A nanobody on a fungal serine protease inhibitor: what each residue does at the interface

The surface we care about is mostly loop. Three strand residues sit at its edge, and the rest is a run of loops that offers a charged patch, an exposed tyrosine and a long stretch of greasy side chains and prolines. The protein is a serine protease inhibitor from Moniliophthora roreri, the fungus behind frosty pod rot of cacao, and the sequence shown may be one domain of it. The binder is a nanobody, a single antibody domain that reaches its target mainly through three loops, CDR1, CDR2 and CDR3. Both structures and outcomes here are computed, and no experiment stands behind them.

Target: MPLETGYYFIQNRKKYLGHSDEEPLLPQRVIVLPGGVEAPKWFVEKVDDNLYIIKIDDHPTAKIDDKVFAITVDRGKFDKWHIIDDERGGKNSYVITTEERYNGWVAPEEPEDQILCRPLIVGPSFPPFYPPNETFQFFRVDK
Starting nanobody: QVQLQESGGGLVQAGGSLRLSCAASGNTSVLVNAGWYRQAPGKEREFVAAIYAGGVTQYADSVKGRFTISRDNAKNTVYLQMNSLKPEDTAVYYCASLLDGYWGQGTQVTVSS

Here is the predicted structure of the unmutated complex.
Amino acid sequence: MPLETGYYFIQNRKKYLGHSDEEPLLPQRVIVLPGGVEAPKWFVEKVDDNLYIIKIDDHPTAKIDDKVFAITVDRGKFDKWHIIDDERGGKNSYVITTEERYNGWVAPEEPEDQILCRPLIVGPSFPPFYPPNETFQFFRVDK
Amino acid sequence: QVQLQESGGGLVQAGGSLRLSCAASGNTSVLVNAGWYRQAPGKEREFVAAIYAGGVTQYADSVKGRFTISRDNAKNTVYLQMNSLKPEDTAVYYCASLLDGYWGQGTQVTVSS
């Protein structure tokens, strides 16, 4: 189902996403959090059909090189994302791509490593299968 | 609404060639990650070929070396060149937008012996 504008926890393989602790004005790395850390809330804003701004701590996200950052500079460059249903992955599962669909979010294997933004691979089964490191689960939360 | 339209199917003798085309309606990027699947009578739909963003391709073992998938981004069109066709390639061929989950209605390919 298409996401509504609102607050969410975001997971990959049952681990929450968040950001690194950088100097306040530097871009913050979007990362997979280690276990036991309180999950931050993400604000997901629908701006067109299947097109969204994804924010954490009021900082919108962007691709810089092959990695995902939260942009801390007021009026800094940020990206809009397609958030596409992963129907095979269950109710709350999605793939996240750049507006042009050439790159998408890819979760690293190790905690505290940064979310990458690279061309996605889809498994050759019928129906098509998305690798678990390319799918993200969004859980609606109150403000 | 995005629609995918396959064309280029038909009847061909074994050993022959066909080129299938898939065009997406509208000016969208839905074929950046595109695939071809096929379904023979009485069988389940199976993967044939895929082309991904960055140009990486993937093929089912049964068609490697005979089929070639390609994409023309300017025309928003994906192709499947099918050479050295065999009777077992007879099927309805479907174009798919792999990430967005759009499917065409299919085009029949029949390979006579």

Numbers simply count along each chain, not by an antibody scheme. In the starting model, CDR1 and CDR3 share the target's charged patch: the binder's Ser29 touches Glu100 and Arg101, and its Asp100 forms a salt bridge with Arg101. The binder's Val32 and Ala53 lie against the target's Tyr102. Tyr52, Leu98 and Leu99 cover the greasy stretch from Leu120 to Val122, with Leu99 also reaching Tyr130. Framework residues Tyr37, Arg45, Phe47 and Trp103 line the far side, around Pro124, Phe126 and Pro128. This design is our first current lead.

1. D100V: a much worse binder, by prediction. In the current lead, Asp100 in CDR3 pairs its negative charge with the target's Arg101. Valine is of modest size but carries no charge, so it cannot make that salt bridge. The model finds no placement it trusts for this variant, so there are no new contacts to read. Loss of the charge pair is the likely reason. The current lead stays.

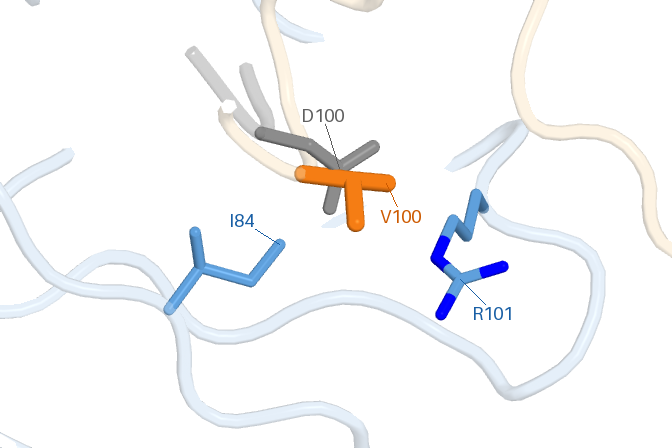
Close-up of D100V, with the old side chain in gray, the new one in orange and the target's Ile84 and Arg101 in blue. Each close-up shows one of several predicted models, with close polar atoms joined by dashes; some don't hold up in repeat predictions, and the text doesn't count them.

2. The L99I, D100E double mutant should bind the target about as well as the current lead does. Isoleucine at 99 keeps Leu99's contacts with Leu120, Val122 and Tyr130, and its backbone hydrogen bond to Tyr130. Glutamate at 100 keeps the salt bridge with Arg101. Ser29 loses its hydrogen bond to Arg101, at no visible cost. Both replacements preserve the chemistry, greasy for greasy and acid for acid, which probably explains the tie. The current lead stays.

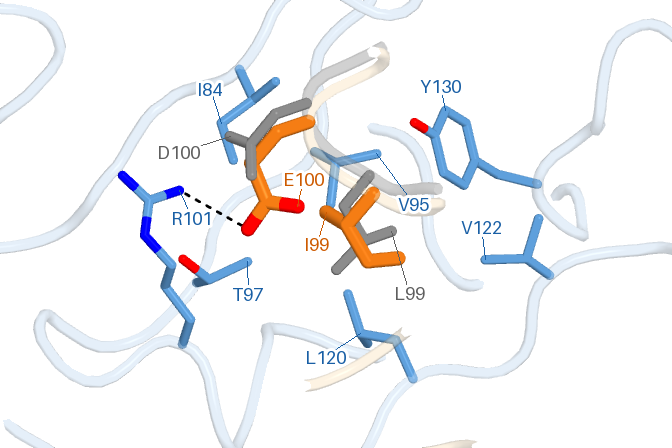
Close-up of L99I and D100E, with the target's Ile84, Val95, Thr97, Arg101, Leu120, Val122 and Tyr130.

3. V30D on the binder: predicted binding is sharply down vs. the current lead. Val30, in CDR1, only grazes the target's Arg101. An acid near an arginine sounds attractive, yet the model has no reliable placement for this one. The target's Glu100 is also close by, so repulsion between like charges may contribute, though there are no contacts to confirm it. The current lead stays.

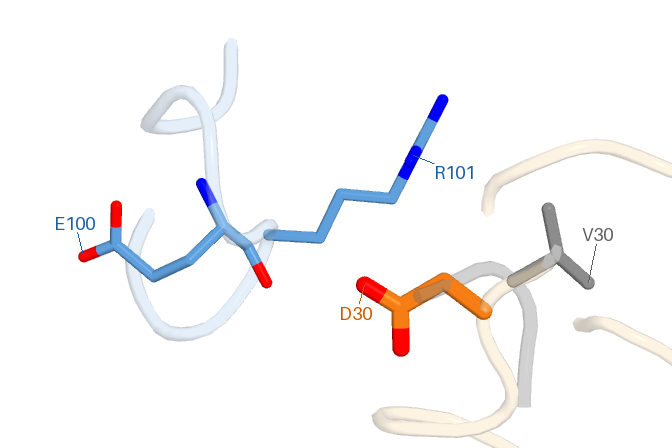
Close-up of V30D, with the target's Glu100 and Arg101.

4. Note: Y52W is expected to weaken the complex with the target severely. Tyr52, in CDR2, rests on Ile121 and Val122 and hydrogen-bonds through its side chain to the backbone of Val122. Tryptophan is also aromatic, but it is bulkier and lacks tyrosine's hydroxyl. Either difference could be to blame. No trustworthy placement emerges, so the contacts cannot tell us which. The current lead stays.

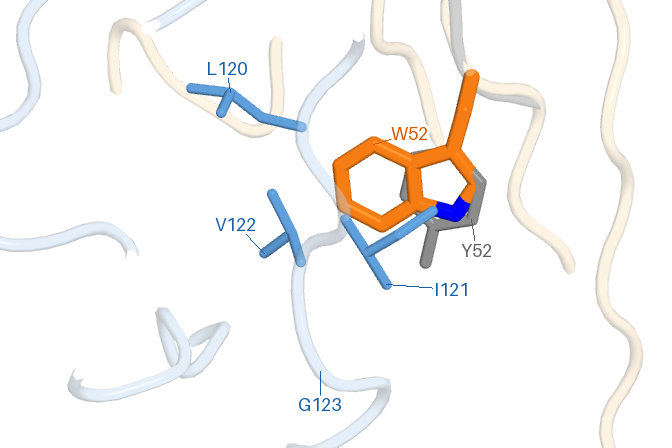
Close-up of Y52W laid onto the earlier design's pose, with the target's Leu120, Ile121, Val122 and Gly123.

5. S29G with D100Y: a far worse binder, by prediction. Both replacements fall on the charged patch. Glycine removes the side chain that touches Glu100 and hydrogen-bonds to Arg101, while tyrosine removes the acid that pairs with Arg101. The placement is unreliable, and the two changes come together, so neither can be singled out. Losing the negative charge at 100 again looks like a plausible cause. The current lead stays.

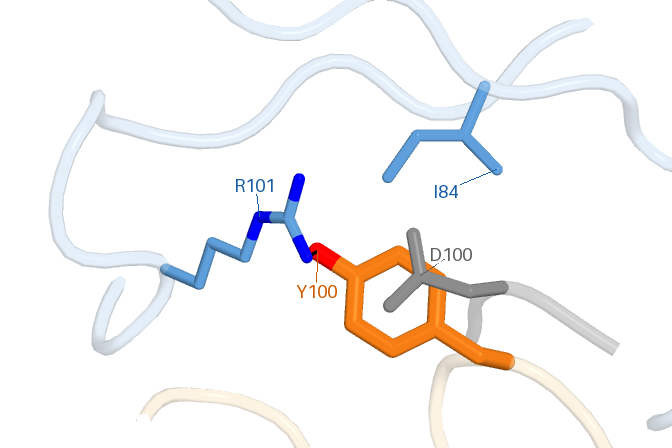
Close-up of D100Y, with the target's Ile84 and Arg101.

6. The V32M mutant should bind the target about as well as the current lead does. Val32, in CDR1, lies against the target's Tyr102. The longer methionine keeps that contact and adds one with Arg101. The extra reach brings no predicted gain, perhaps because one nonpolar side chain is simply standing in for another. The current lead stays.

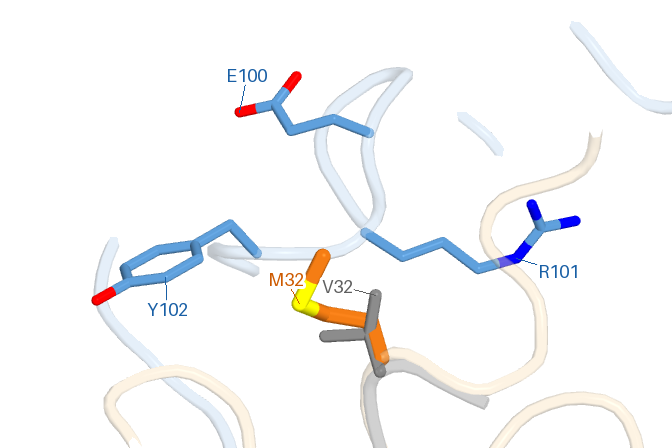
Close-up of V32M, with the target's Glu100, Arg101 and Tyr102.

7. Q58L on the binder: predicted binding is roughly flat vs. the current lead. Gln58, at the end of CDR2, touches the target's Pro124, and leucine touches the same proline. Glutamine's polar group makes no listed hydrogen bond to the target, so giving it up may cost little. The current lead stays.

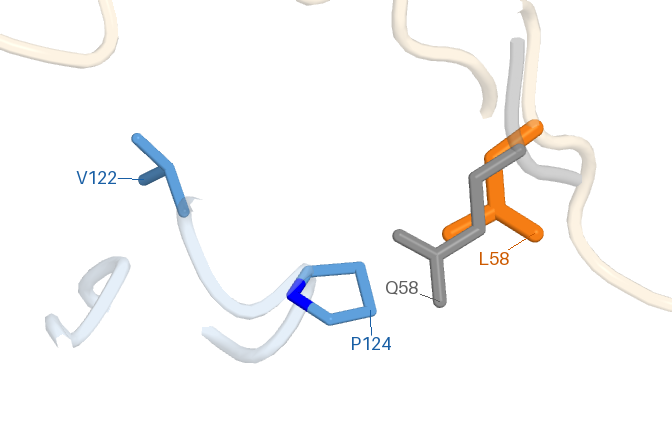
Close-up of Q58L, with the target's Val122 and Pro124.

8. Note: Q58F with D100I is expected to weaken the complex with the target severely. Phenylalanine replaces the glutamine beside Pro124, and isoleucine replaces the acid that pairs with Arg101. The model settles on no dependable placement. An uncharged residue at 100 cannot keep the salt bridge, which may well matter here, but this variant does not separate that loss from the effect of a bulky ring at 58. The current lead stays.

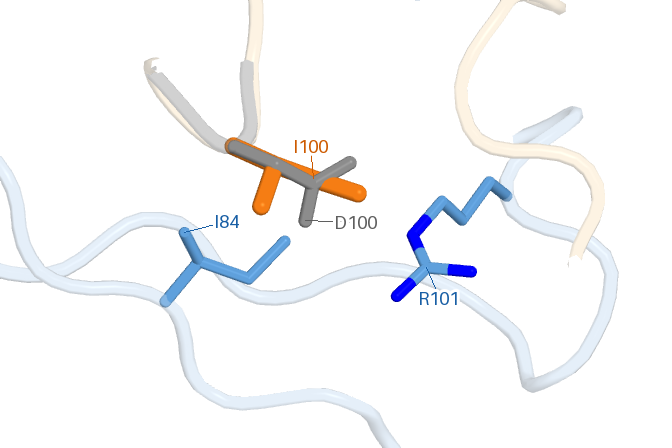
Close-up of D100I laid onto the earlier design's pose, with the target's Ile84 and Arg101.

9. L98F: a much worse binder, by prediction. Leu98, in CDR3, rests on the target's Val122, and its backbone hydrogen-bonds to Tyr130. Phenylalanine is just as greasy but larger, so a poor fit is the natural suspicion. Without a placement to trust, it remains a suspicion. The current lead stays.

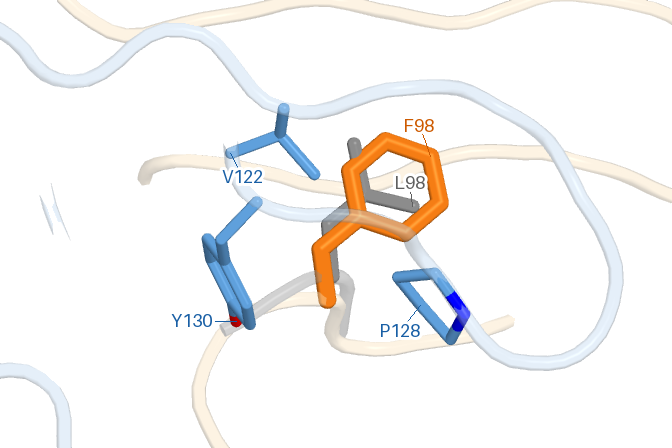
Close-up of L98F, with the target's Val122, Pro128 and Tyr130.

10. The Y52I mutant should bind the target less avidly than the current lead. This time there is a placement to read. Isoleucine still touches Val122 but loses Ile121 and the hydrogen bond to the backbone of Val122. Nearby, Gln58 loses its contact with Pro124. Like tryptophan, isoleucine lacks the tyrosine hydroxyl, which fits both setbacks at this position. The current lead stays.

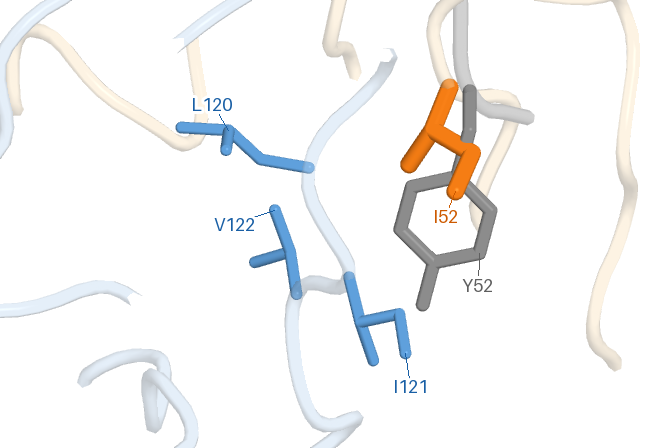
Close-up of Y52I, with the target's Leu120, Ile121 and Val122.

11. A53G on the binder: predicted binding is up vs. the current lead. Ala53, in CDR2, touches the target's Tyr102, while glycine, with no side chain, only grazes Tyr102 and Pro119. Val32 gains a contact with Arg101. That is a modest trade, and the contacts do not really explain the improvement. This variant becomes the current lead, with Gly53 in place.

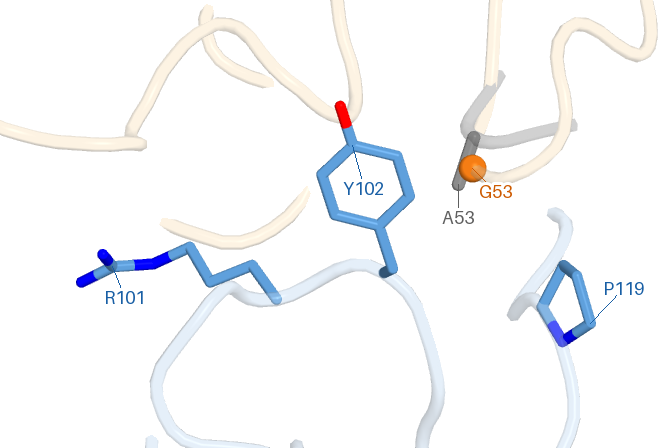
Close-up of A53G, with the target's Arg101, Tyr102 and Pro119.

12. Note: N33Y is expected to strengthen the complex with the target. In the current lead, the side chain of Asn33 in CDR1 hydrogen-bonds to the backbone of Arg101. Tyrosine instead bonds to the backbone of Tyr102 and Leu120, and lies against Tyr102, Leu120 and Val122. There are losses: Tyr52 leaves Ile121 and Leu98 leaves Val122. A large aromatic side chain that can also hydrogen-bond probably more than repays them. This variant becomes the current lead, carrying Tyr33 and Gly53.

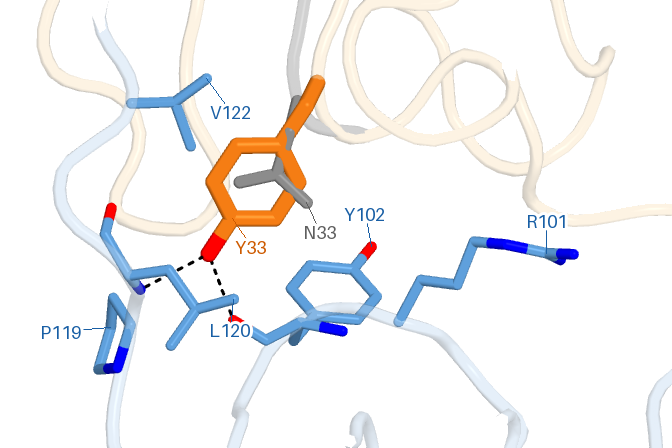
Close-up of N33Y, with the target's Arg101, Tyr102, Pro119, Leu120 and Val122.

13. G53P with G54P: a better binder, by prediction. The two glycines in CDR2 only graze the target. As prolines, residue 53 sits firmly on Tyr102 and Pro119, and residue 54 on Pro119. Leu98 regains Val122, while Asn73 loses a hydrogen bond to Tyr102. Added nonpolar surface is a likely reason, perhaps helped by a stiffer loop, but the pair cannot be split into separate credits. This variant becomes the current lead, with Tyr33, Pro53 and Pro54.

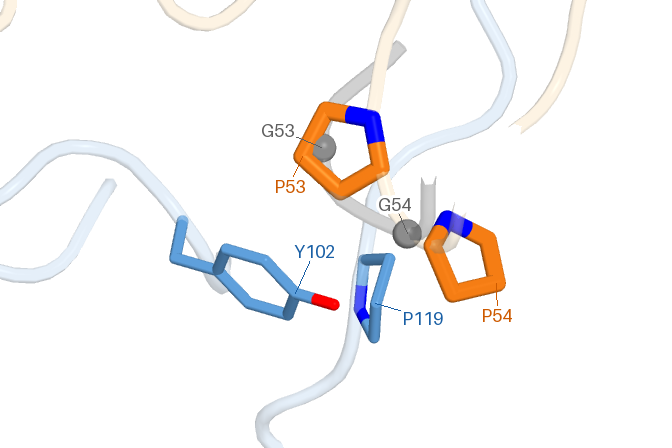
Close-up of G53P and G54P, with the target's Tyr102 and Pro119.

14. The P53R mutant should bind the target far less avidly than the current lead. Arginine still touches Tyr102 and Pro119, but the neighboring Pro54 loses Pro119. A long charged side chain may suit this nonpolar spot poorly. Even so, the contacts listed look too similar to account for so large a drop. The current lead stays.

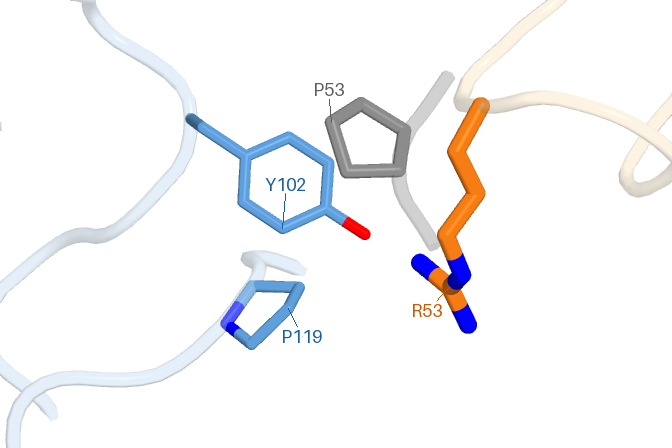
Close-up of P53R, with the target's Tyr102 and Pro119.

15. V56I on the binder: predicted binding is about flat vs. the current lead. Val56 is in CDR2 but has no steady contact with the target, and neither does isoleucine. A small change between two greasy residues away from the interface would be expected to do little. The current lead stays.

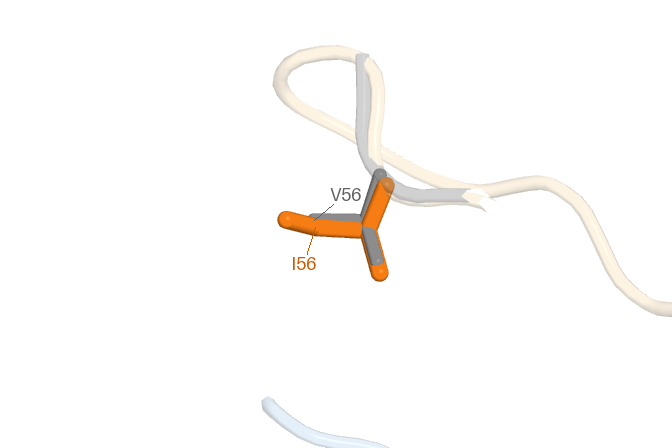
Close-up of V56I, where no target residue is close enough to be drawn.

16. Note: S29E with P53H is expected to weaken the complex with the target severely. Glutamate brings a negative charge to a spot beside the target's Glu100, though Arg101 is there too. Histidine replaces the proline that rests on Tyr102 and Pro119. Charge repulsion at 29 is possible, but the placement is unreliable and the two effects cannot be separated. The current lead stays.

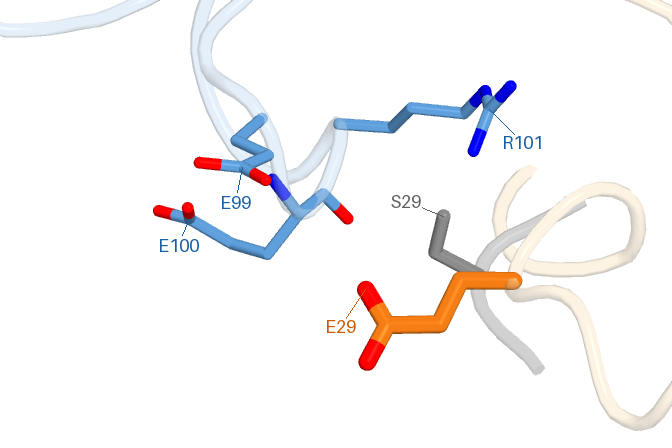
Close-up of S29E, with the target's Glu99, Glu100 and Arg101.

17. S29Q with Y33I: a far worse binder, by prediction. Glutamine is polar like serine but larger. Isoleucine is greasy but has neither the ring nor the hydroxyl of Tyr33, so its side chain cannot make the hydrogen bonds to the backbone of Tyr102 and Leu120. That loss is a reasonable suspect, yet with no firm placement and two changes at once, it is not proven. The current lead stays.

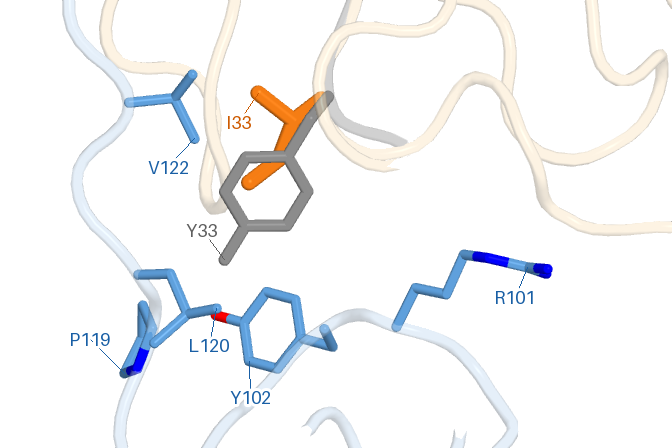
Close-up of Y33I, with the target's Arg101, Tyr102, Pro119, Leu120 and Val122.

18. The V30G, Y33H double mutant should bind the target far less avidly than the current lead. Histidine keeps a hydrogen bond to the backbone of Leu120 and a contact with Val122, but gives up Tyr102 entirely. Around it, Ser29 leaves Glu100, Val32 leaves Tyr102, and Tyr52 loses its hydrogen bond to Val122. Histidine's smaller ring may cover less here, though glycine at 30 could share the blame. The current lead stays.

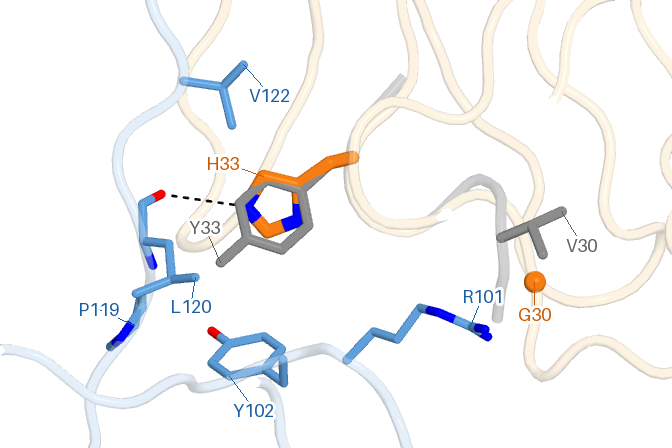
Close-up of Y33H and V30G, with the target's Arg101, Tyr102, Pro119, Leu120 and Val122.

The best design overall is therefore the one with Tyr33, Pro53 and Pro54, predicted to bind far better than the starting nanobody.

Final nanobody: QVQLQESGGGLVQAGGSLRLSCAASGNTSVLVYAGWYRQAPGKEREFVAAIYPPGVTQYADSVKGRFTISRDNAKNTVYLQMNSLKPEDTAVYYCASLLDGYWGQGTQVTVSS

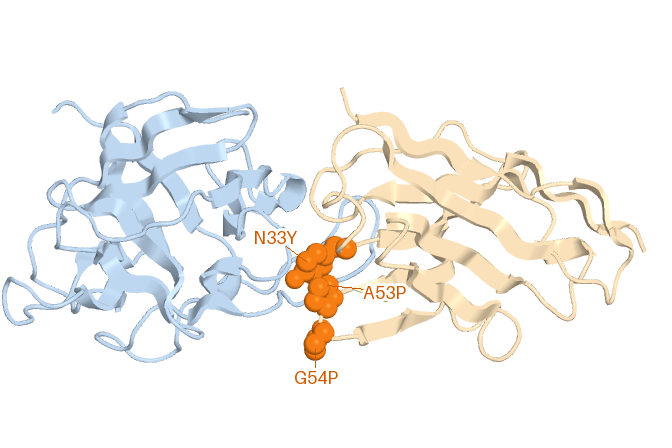
The whole final complex, target in pale blue and binder in pale orange, with the side chains that differ from the start as orange spheres.

So what does this target want from a binder? The predictions favor an acid at binder position 100, facing the target's Arg101. Aspartate and glutamate both keep the salt bridge, while every variant with an uncharged residue there falls far behind, one of them with no other change. They favor tyrosine at 52, where both replacements tried alone do worse, and leucine at 98 over the larger phenylalanine.

At 33, tyrosine improves on asparagine by spanning Tyr102, Leu120 and Val122. Isoleucine and histidine both fare badly there, but each arrives with a second change. At 53 and 54, the predictions favor the proline pair against Tyr102 and Pro119, and they warn against arginine at 53.

Some positions look tolerant. Methionine at 32, leucine at 58 and isoleucine at 56 make little difference, and isoleucine at 99 is accepted alongside glutamate at 100. Serine at 29 is best left alone for now: all its replacements sit in failing pairs, so its own importance is unsettled. Finally, avoid adding an acid at 30. Being near an arginine is not enough when glutamates stand beside it.